Student: The target is an archaeal UPF0147 family protein: MDNTHLKEVIEFLGQLKEDPDMSKRFKEKADQIIVMLSEGSILAVEKALLVLEELNASDLSSYHRTQVWDVISMLESSKTT

The starting antibody Fv, with heavy (HC) and light (LC) chains each numbered sequentially, is: VH: QVQLVQSGAEVKKPGSSVKVSCKASGGTFRYYFISWVRQAPGQGLEWMGWIIVIFRDTNYAQKFQGRVIITADESSNTAYMELNSLKSEDTAVYYCAKMSPYSPGTGTGGAIAGLDIWGQGTMVTVSS VL: DIVLTQTPLSLPVSLGDQASISCRSSQSVKSSFGSTNLHWYLQKPGQSPKLLIYKVSIRASGVPDRFSGSGSGTDFTLKISRVEAEDLGVYFCSQTVSEYRETFGAGTKLELK

Computed backbone of the complex, before any changes:
Amino acid sequence: MDNTHLKEVIEFLGQLKEDPDMSKRFKEKADQIIVMLSEGSILAVEKALLVLEELNASDLSSYHRTQVWDVISMLESSKTT
Amino acid sequence: QVQLVQSGAEVKKPGSSVKVSCKASGGTFRYYFISWVRQAPGQGLEWMGWIIVIFRDTNYAQKFQGRVIITADESSNTAYMELNSLKSEDTAVYYCAKMSPYSPGTGTGGAIAGLDIWGQGTMVTVSS
Amino acid sequence: DIVLTQTPLSLPVSLGDQASISCRSSQSVKSSFGSTNLHWYLQKPGQSPKLLIYKVSIRASGVPDRFSGSGSGTDFTLKISRVEAEDLGVYFCSQTVSEYRETFGAGTKLELK
Repeated sequence: MDNTHLKEVIEFLGQLKEDPDMSKRFKEKADQIIVMLSEGSILAVEKALLVLEELNASDLSSYHRTQVWDVISMLESSKTT
Repeated sequence: QVQLVQSGAEVKKPGSSVKVSCKASGGTFRYYFISWVRQAPGQGLEWMGWIIVIFRDTNYAQKFQGRVIITADESSNTAYMELNSLKSEDTAVYYCAKMSPYSPGTGTGGAIAGLDIWGQGTMVTVSS
Repeated sequence: DIVLTQTPLSLPVSLGDQASISCRSSQSVKSSFGSTNLHWYLQKPGQSPKLLIYKVSIRASGVPDRFSGSGSGTDFTLKISRVEAEDLGVYFCSQTVSEYRETFGAGTKLELK
């Protein structure tokens, strides 16, 4: 697990939360993911990915889905360091 | 190693449809972002659309809206592009390609990039 | 749609030359998060395109440092410091700024004189 990589994910999630058009549900889930990643628990990345899959079921706009995919991509790439 | 292997060449008549497959290996297919790009003989690259597999979310170039259908089947790790109402102008090589992952340590922020893994291409010839 | 205009369309060179290819966008390619989503591909004869440079200036994995990208606003440049035979082919710029909808330039053919 690469701490620099996870810091970049946490920063990007923070930026997405500042988007006024992002749903309250997303902002709550983003906070949950930030906590999981900051604590560094075993399987934190895998759990964060599962939380993001729940957002897939929430009728995100096409624009927001591309941004959530950005987070997924960043999390998955963190597993190769 | 991520690889994308496409279905074989096809010869089609005007008015018919073609469905090209793109089978992925070497990664977690549900997290893939797959674009379809075509190239007519001697011409440049033309983006047709994409699919984000986990969301089954698609986005199509306006030129192809209403004629193209992009799908994915997670059980077979395969994406598909179907083009309907074929015309001679649709004769081209059709590529699938995967959006590259975020590259850590670059300082550019955000996930992104261009299409880093491409299939070998599928020639579709439309002739009477 | 954002139009990308490449110049020149054909660039004859001798091996060892410096080569420079321009890509101009009809509007900004900067995303809401500040990244500039302009990319470069090389397509060698009979091959699929290969990613060279993404986000203006970042070389893709395995791309030699003789390739460099630069630019800002709507004007972007790909440079090859010393052209080698393996560099011949067609270069495309592309952009993915709005919802990753992509457009390509028409291409620049790098070929021997």

All structures and outcomes here are computed predictions, not experimental measurements.

What does changing HC glycine 105 to threonine do?

Tutor: It gives a predicted loss, so the starting design remains the incumbent. HC Gly105, in CDR-H3, only grazes target Glu8, and the variant has no reliable pose to explain the result.

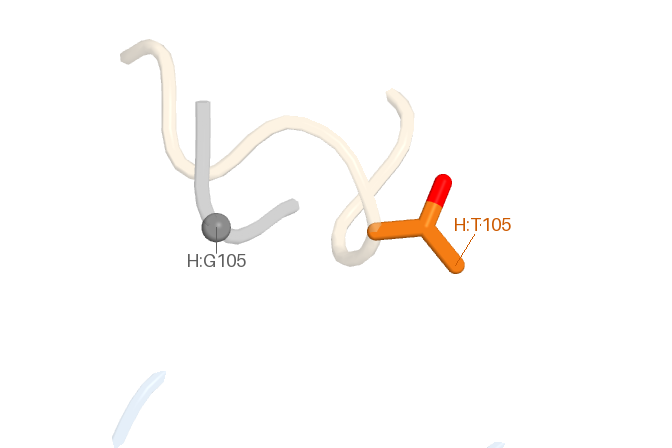
HC glycine 105 to threonine, old side chain gray and new orange, with no target residue (blue elsewhere) near enough to draw. In every panel, a dashed line is a polar contact in that particular model; only those that persist from model to model count as bonds in the text.

Student: And LC phenylalanine 33 to tyrosine?

Tutor: Predicted affinity is about level, and phenylalanine stays. In CDR-L1 it rests against target Phe12, Gln15, Leu16 and Gln67. Tyrosine keeps only the first and last, with no evident benefit from its hydroxyl.

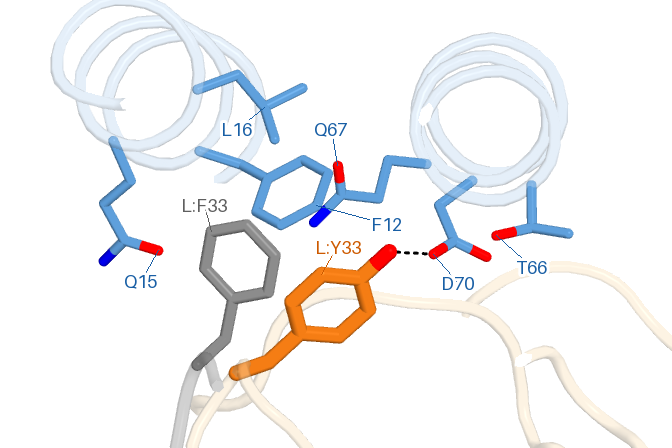
LC phenylalanine 33 to tyrosine, with target Phe12, Gln15, Leu16 and Gln67.

Student: What about HC phenylalanine 55 to tyrosine, glycine 110 to tyrosine and alanine 111 to glutamine, with LC tyrosine 100 to tryptophan?

Tutor: That is a large predicted loss. In the incumbent, HC Phe55 lies against target Arg65 and Val68, while LC Tyr100 hydrogen-bonds to target Asp70. Every change adds bulk, so crowding is plausible, but the variant cannot be placed confidently.

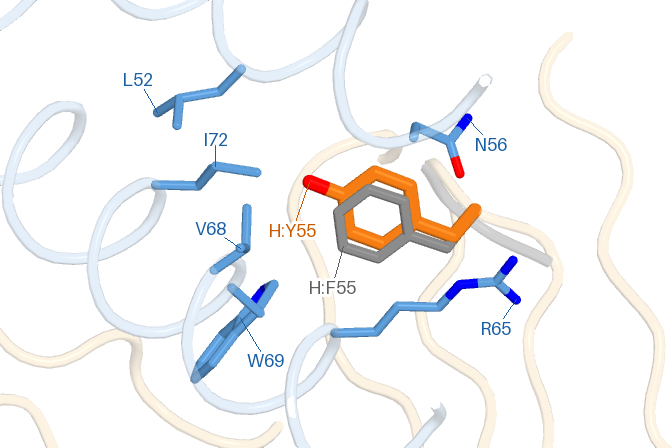
HC phenylalanine 55 to tyrosine, with target Arg65, Val68 and Ile72.

Student: HC threonine 28 to serine?

Tutor: The prediction hardly moves, so threonine remains. Either side chain only brushes target Glu76.

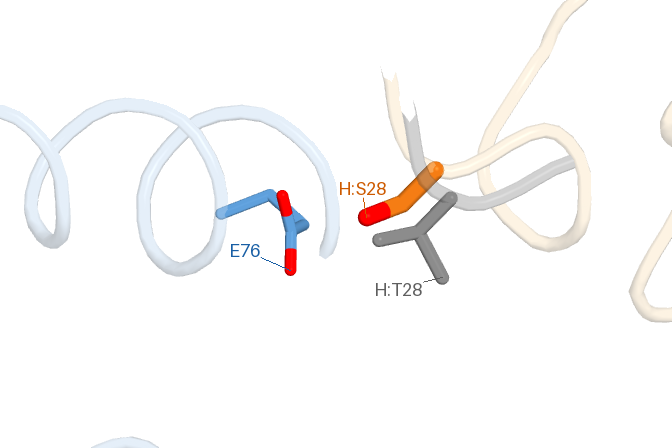
HC threonine 28 to serine, with target Glu76.

Student: How about HC methionine 99 to asparagine and glycine 105 to threonine, plus LC arginine 101 to leucine?

Tutor: This variant is predicted to bind more weakly and is dropped. HC Met99 leans on target Trp69, whereas LC Arg101 has no steady partner. The new contacts are uncertain, though HC Thr105 is already unfavorable alone in this background.

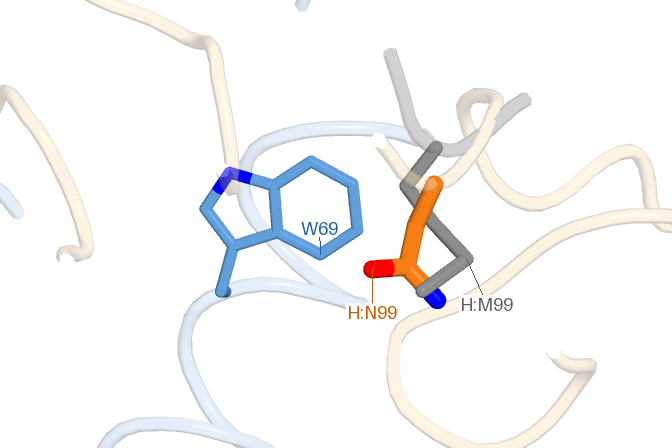
HC methionine 99 to asparagine, with target Trp69.

Student: Suppose we change HC isoleucine 52 to alanine, aspartate 57 to histidine, proline 104 to tyrosine and alanine 111 to phenylalanine?

Tutor: Predicted affinity is much lower. The changes trim the side chain covering target Thr66 and Trp69, remove the charge paired with target Arg65, and put aromatic rings near target His5 and Asp70. No dependable pose emerges, and the blame cannot be divided.

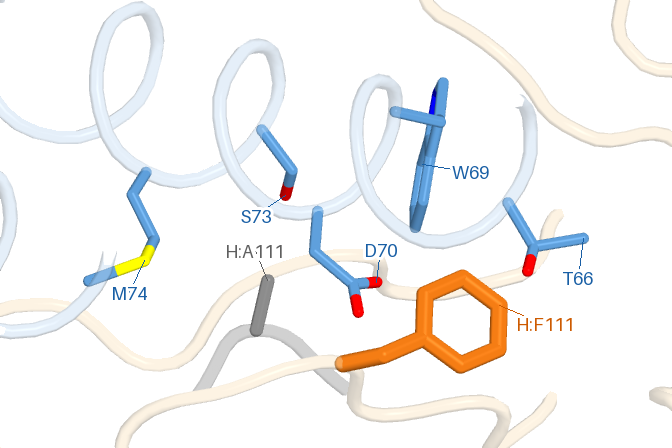
HC alanine 111 to phenylalanine, with target Trp69, Asp70 and Ser73.

Student: And HC phenylalanine 33 to leucine, tyrosine 102 to proline, serine 103 to threonine and glycine 105 to threonine?

Tutor: Together they are predicted to stabilize the complex, and all four enter the incumbent. HC Leu33 still meets target Trp69, which LC Tyr100 now reaches too. HC Pro102 gives up tyrosine's hydrogen bonds to target Glu8 and Ser73 and sits against target Asp70 and Met74. HC Thr105 makes a backbone hydrogen bond to target Glu8, while HC position 103 still has no steady contact. Perhaps a reshaped loop accommodates the previously unfavorable threonine, but no single change can be credited.

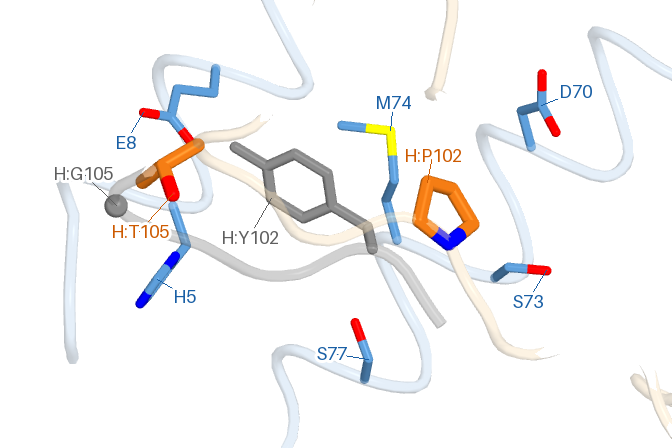
HC tyrosine 102 to proline and glycine 105 to threonine, with target Glu8, Asp70 and Met74.

Student: What does HC threonine 28 to serine do in this background?

Tutor: It is predicted to be neutral and is not kept. Both residues now hydrogen-bond to target Glu76, so threonine's methyl group seems dispensable.

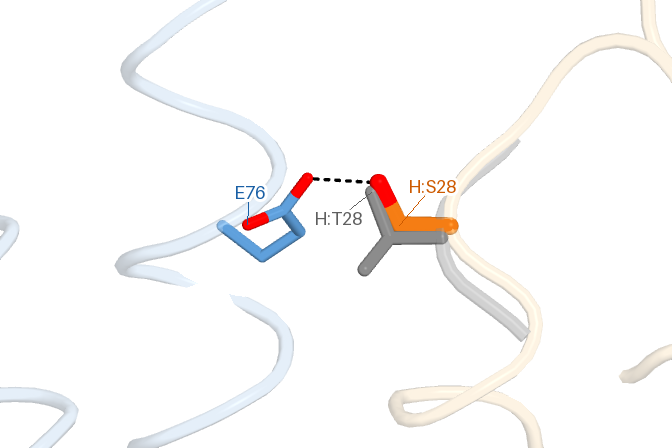
HC threonine 28 to serine, beside target Glu76.

Student: HC tyrosine 31 to phenylalanine and glycine 109 to proline, with LC tyrosine 100 to tryptophan?

Tutor: These are predicted to destabilize the complex greatly. HC Tyr31 hydrogen-bonds to target Glu53, as LC Tyr100 does to target Asp70. Losing both hydroxyls may matter, and proline may strain CDR-H3 near target Phe12, but there is no trustworthy pose to check.

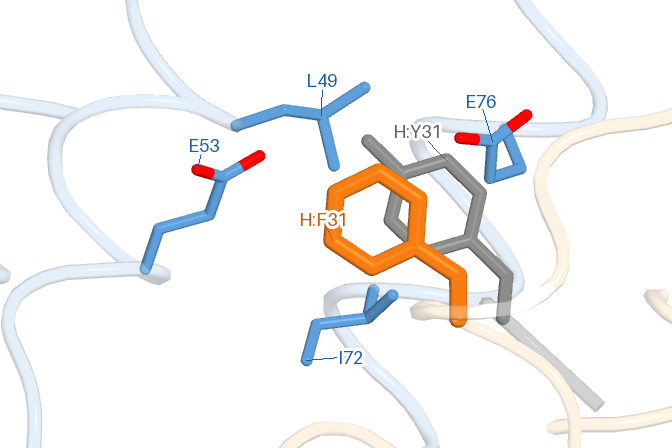
HC tyrosine 31 to phenylalanine, with target Leu49, Glu53, Ile72 and Glu76.

Student: LC phenylalanine 33 to valine?

Tutor: Predicted binding is much the same, and the incumbent stands. The ring touches target Leu16 and Gln67, while valine touches target Phe12 instead. A smaller hydrophobic group apparently suffices.

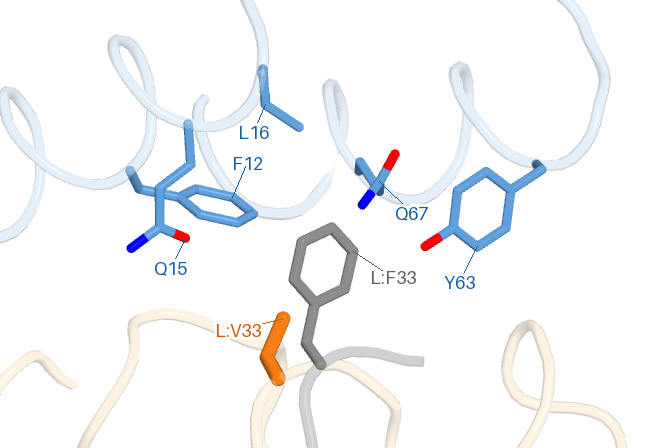
LC phenylalanine 33 to valine, with target Phe12, Leu16 and Gln67.

Student: What about HC threonine 105 to methionine?

Tutor: There is no clear predicted difference, so threonine stays. Methionine keeps the backbone bond to target Glu8 and adds packing there and on target Met74. However, HC Pro104 loses target His5, which may offset that.

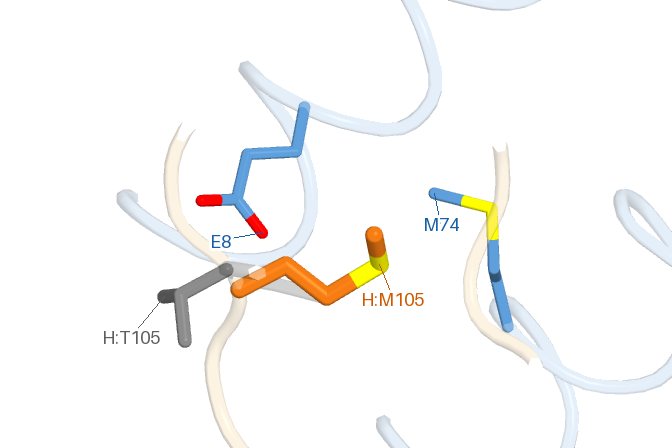
HC threonine 105 to methionine, with target Glu8 and Met74.

Student: HC leucine 33 to lysine?

Tutor: Predicted affinity holds roughly steady, and leucine is retained. Lysine also lies against target Trp69, presumably through its hydrocarbon stem, although LC Tyr100 loses both that tryptophan and its hydrogen bond to target Asp70.

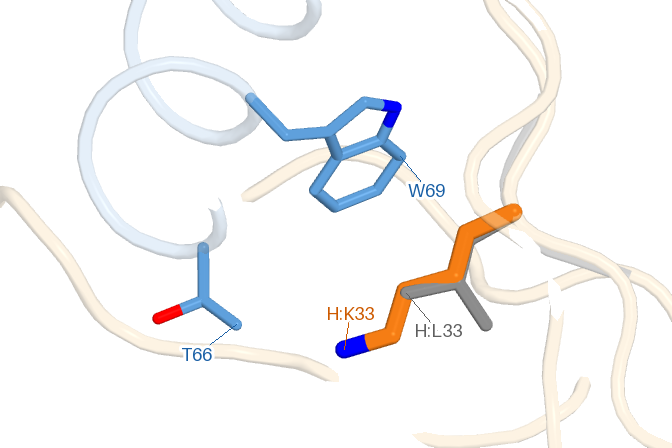
HC leucine 33 to lysine, with target Thr66 and Trp69.

Student: And HC leucine 33 to arginine?

Tutor: That brings a predicted loss, with no reliable pose. Since lysine is tolerated beside target Trp69, the broad guanidinium group is a likelier cause than charge alone.

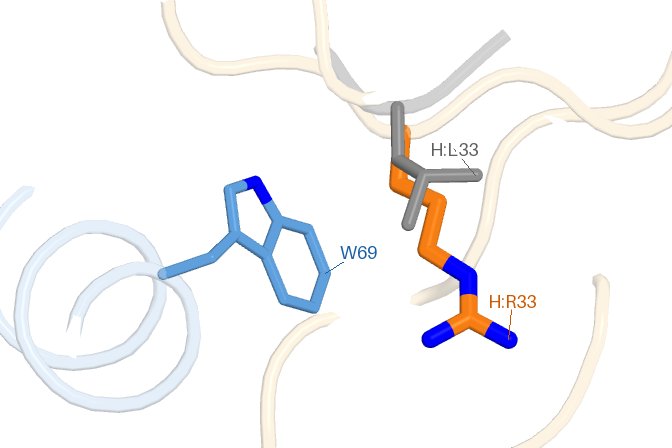
HC leucine 33 to arginine, with target Trp69.

Student: What of HC leucine 33 to phenylalanine, serine 100 to leucine and glycine 110 to tyrosine, with LC glutamate 99 to valine?

Tutor: The variant is predicted to bind far more weakly, and its contacts are unresolved. In the incumbent, LC Glu99 rests on target Tyr63, and HC Gly110 skims target Phe12, Asp70 and Met74. Both variants carrying HC Tyr110 fare badly, suggesting little room there, though neither isolates it.

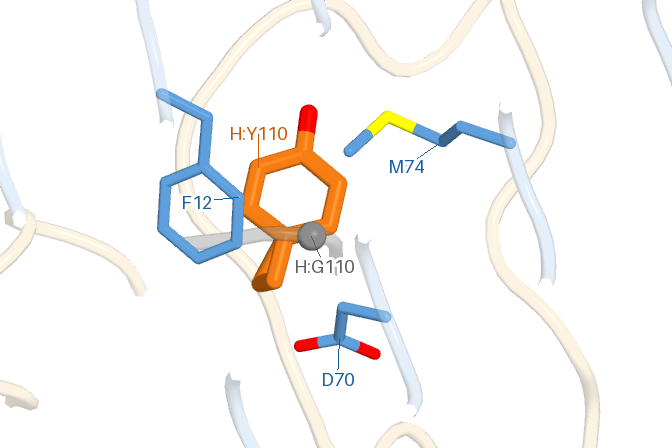
HC glycine 110 to tyrosine, with target Phe12, Asp70 and Met74.

Student: HC methionine 99 to asparagine, by itself?

Tutor: It yields a predicted gain and joins the incumbent. Methionine presses against target Trp69, whereas asparagine scarcely reaches it, so the contacts do not explain the gain. Its earlier appearance shows that an unfavorable combination can contain a change useful in another setting.

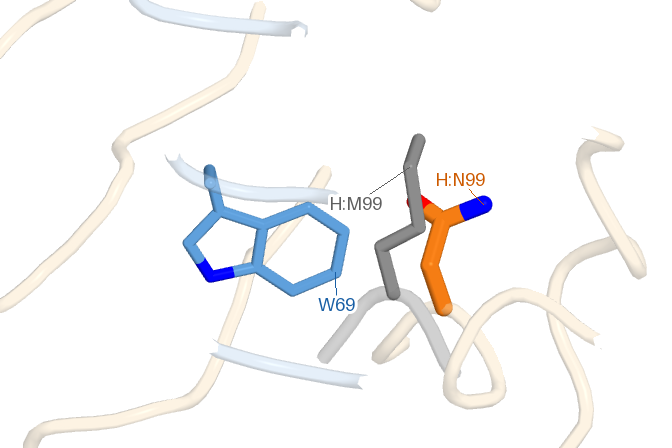
HC methionine 99 to asparagine, beside target Trp69.

Student: LC serine 31 to asparagine?

Tutor: Predicted affinity is higher, and the change is kept. Neither residue steadily touches the target, so any effect is presumably indirect, perhaps through the shape of CDR-L1.

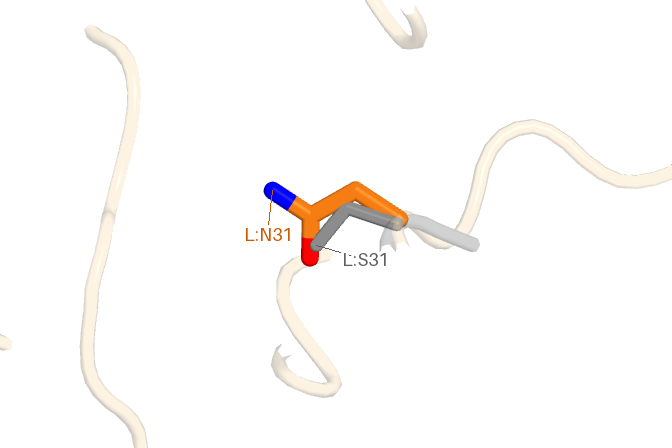
LC serine 31 to asparagine, with no target residue near enough to draw.

Student: How about HC asparagine 99 to phenylalanine, with LC phenylalanine 33 to arginine, isoleucine 58 to asparagine and tyrosine 100 to histidine?

Tutor: The set is predicted to destabilize the complex and is discarded. LC His100 keeps the hydrogen bond to target Asp70 but loses tyrosine's packing on target Thr66, Trp69 and Asp70. LC Arg33 holds only target Phe12, and LC Ser32 loses its bond to target Tyr63. The other changed positions make little or no contact either way. Thinner light-chain packing is a plausible cause.

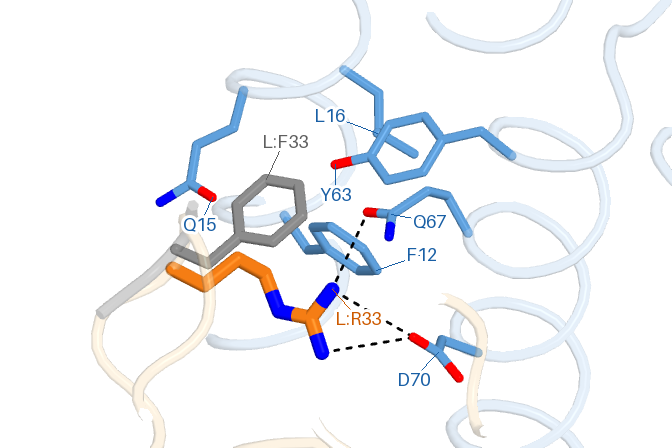
LC phenylalanine 33 to arginine, with target Phe12, Tyr63 and Gln67.

Student: And HC aspartate 57 to alanine and glycine 107 to proline, with LC serine 35 to asparagine?

Tutor: This variant is predicted to bind more tightly and becomes the incumbent. It sacrifices the salt bridge to target Arg65, and LC Phe33 leaves target Gln15 and Leu16. In exchange, HC Phe55 reaches target Ala57, and HC Thr108 packs against and hydrogen-bonds to target Glu8. Neither HC Pro107 nor LC Asn35 makes steady contact. Proline may position its neighbor, but the changes are not separated.

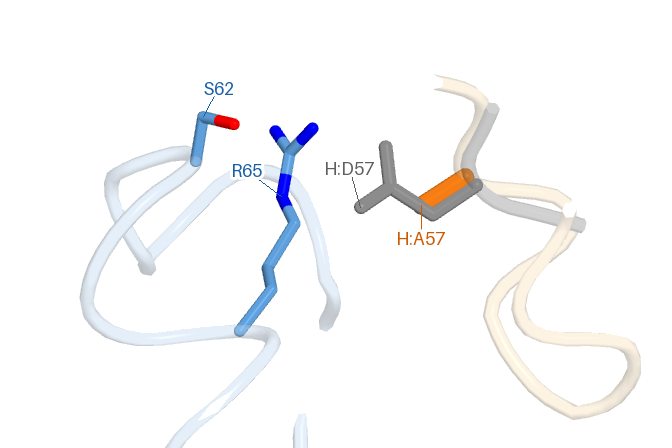
HC aspartate 57 to alanine, with target Ser62 and Arg65.

Student: Which design is best overall?

Tutor: This incumbent, a large predicted gain over the start, with a moderately confident interface. It carries HC Leu33, Ala57, Asn99, Pro102, Thr103, Thr105 and Pro107, plus LC Asn31 and Asn35: VH: QVQLVQSGAEVKKPGSSVKVSCKASGGTFRYYLISWVRQAPGQGLEWMGWIIVIFRATNYAQKFQGRVIITADESSNTAYMELNSLKSEDTAVYYCAKNSPPTPTTPTGGAIAGLDIWGQGTMVTVSS VL: DIVLTQTPLSLPVSLGDQASISCRSSQSVKNSFGNTNLHWYLQKPGQSPKLLIYKVSIRASGVPDRFSGSGSGTDFTLKISRVEAEDLGVYFCSQTVSEYRETFGAGTKLELK

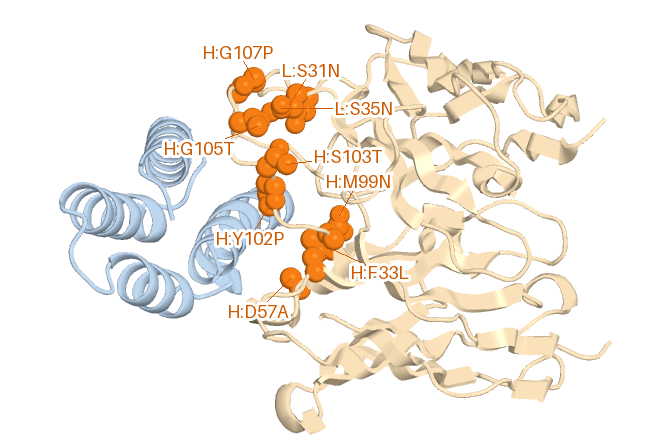
The final complex, target pale blue and binder pale orange, with side chains that differ from the start as orange spheres.

Student: What does this target want from a binder?

Tutor: The predictions favor hydrophobic cover around target Thr66, Trp69 and Ile72, supplied by HC Leu33, Trp50, Ile52 and Phe55. Tyrosine suits HC 31 and LC 100, combining packing with hydrogen bonds to target Glu53 and Asp70. In CDR-H3, the favored design uses prolines against the target helices and the small, polar HC Thr108 at target Glu8. Asparagine is preferred to methionine at HC 99 and to serine at LC 31, while LC 33 accepts phenylalanine, tyrosine or valine.

They argue against arginine at HC 33. Less certainly, because those changes come in groups, they also disfavor bulk at HC 110 and 111 and replacing either of the two hydrogen-bonding tyrosines.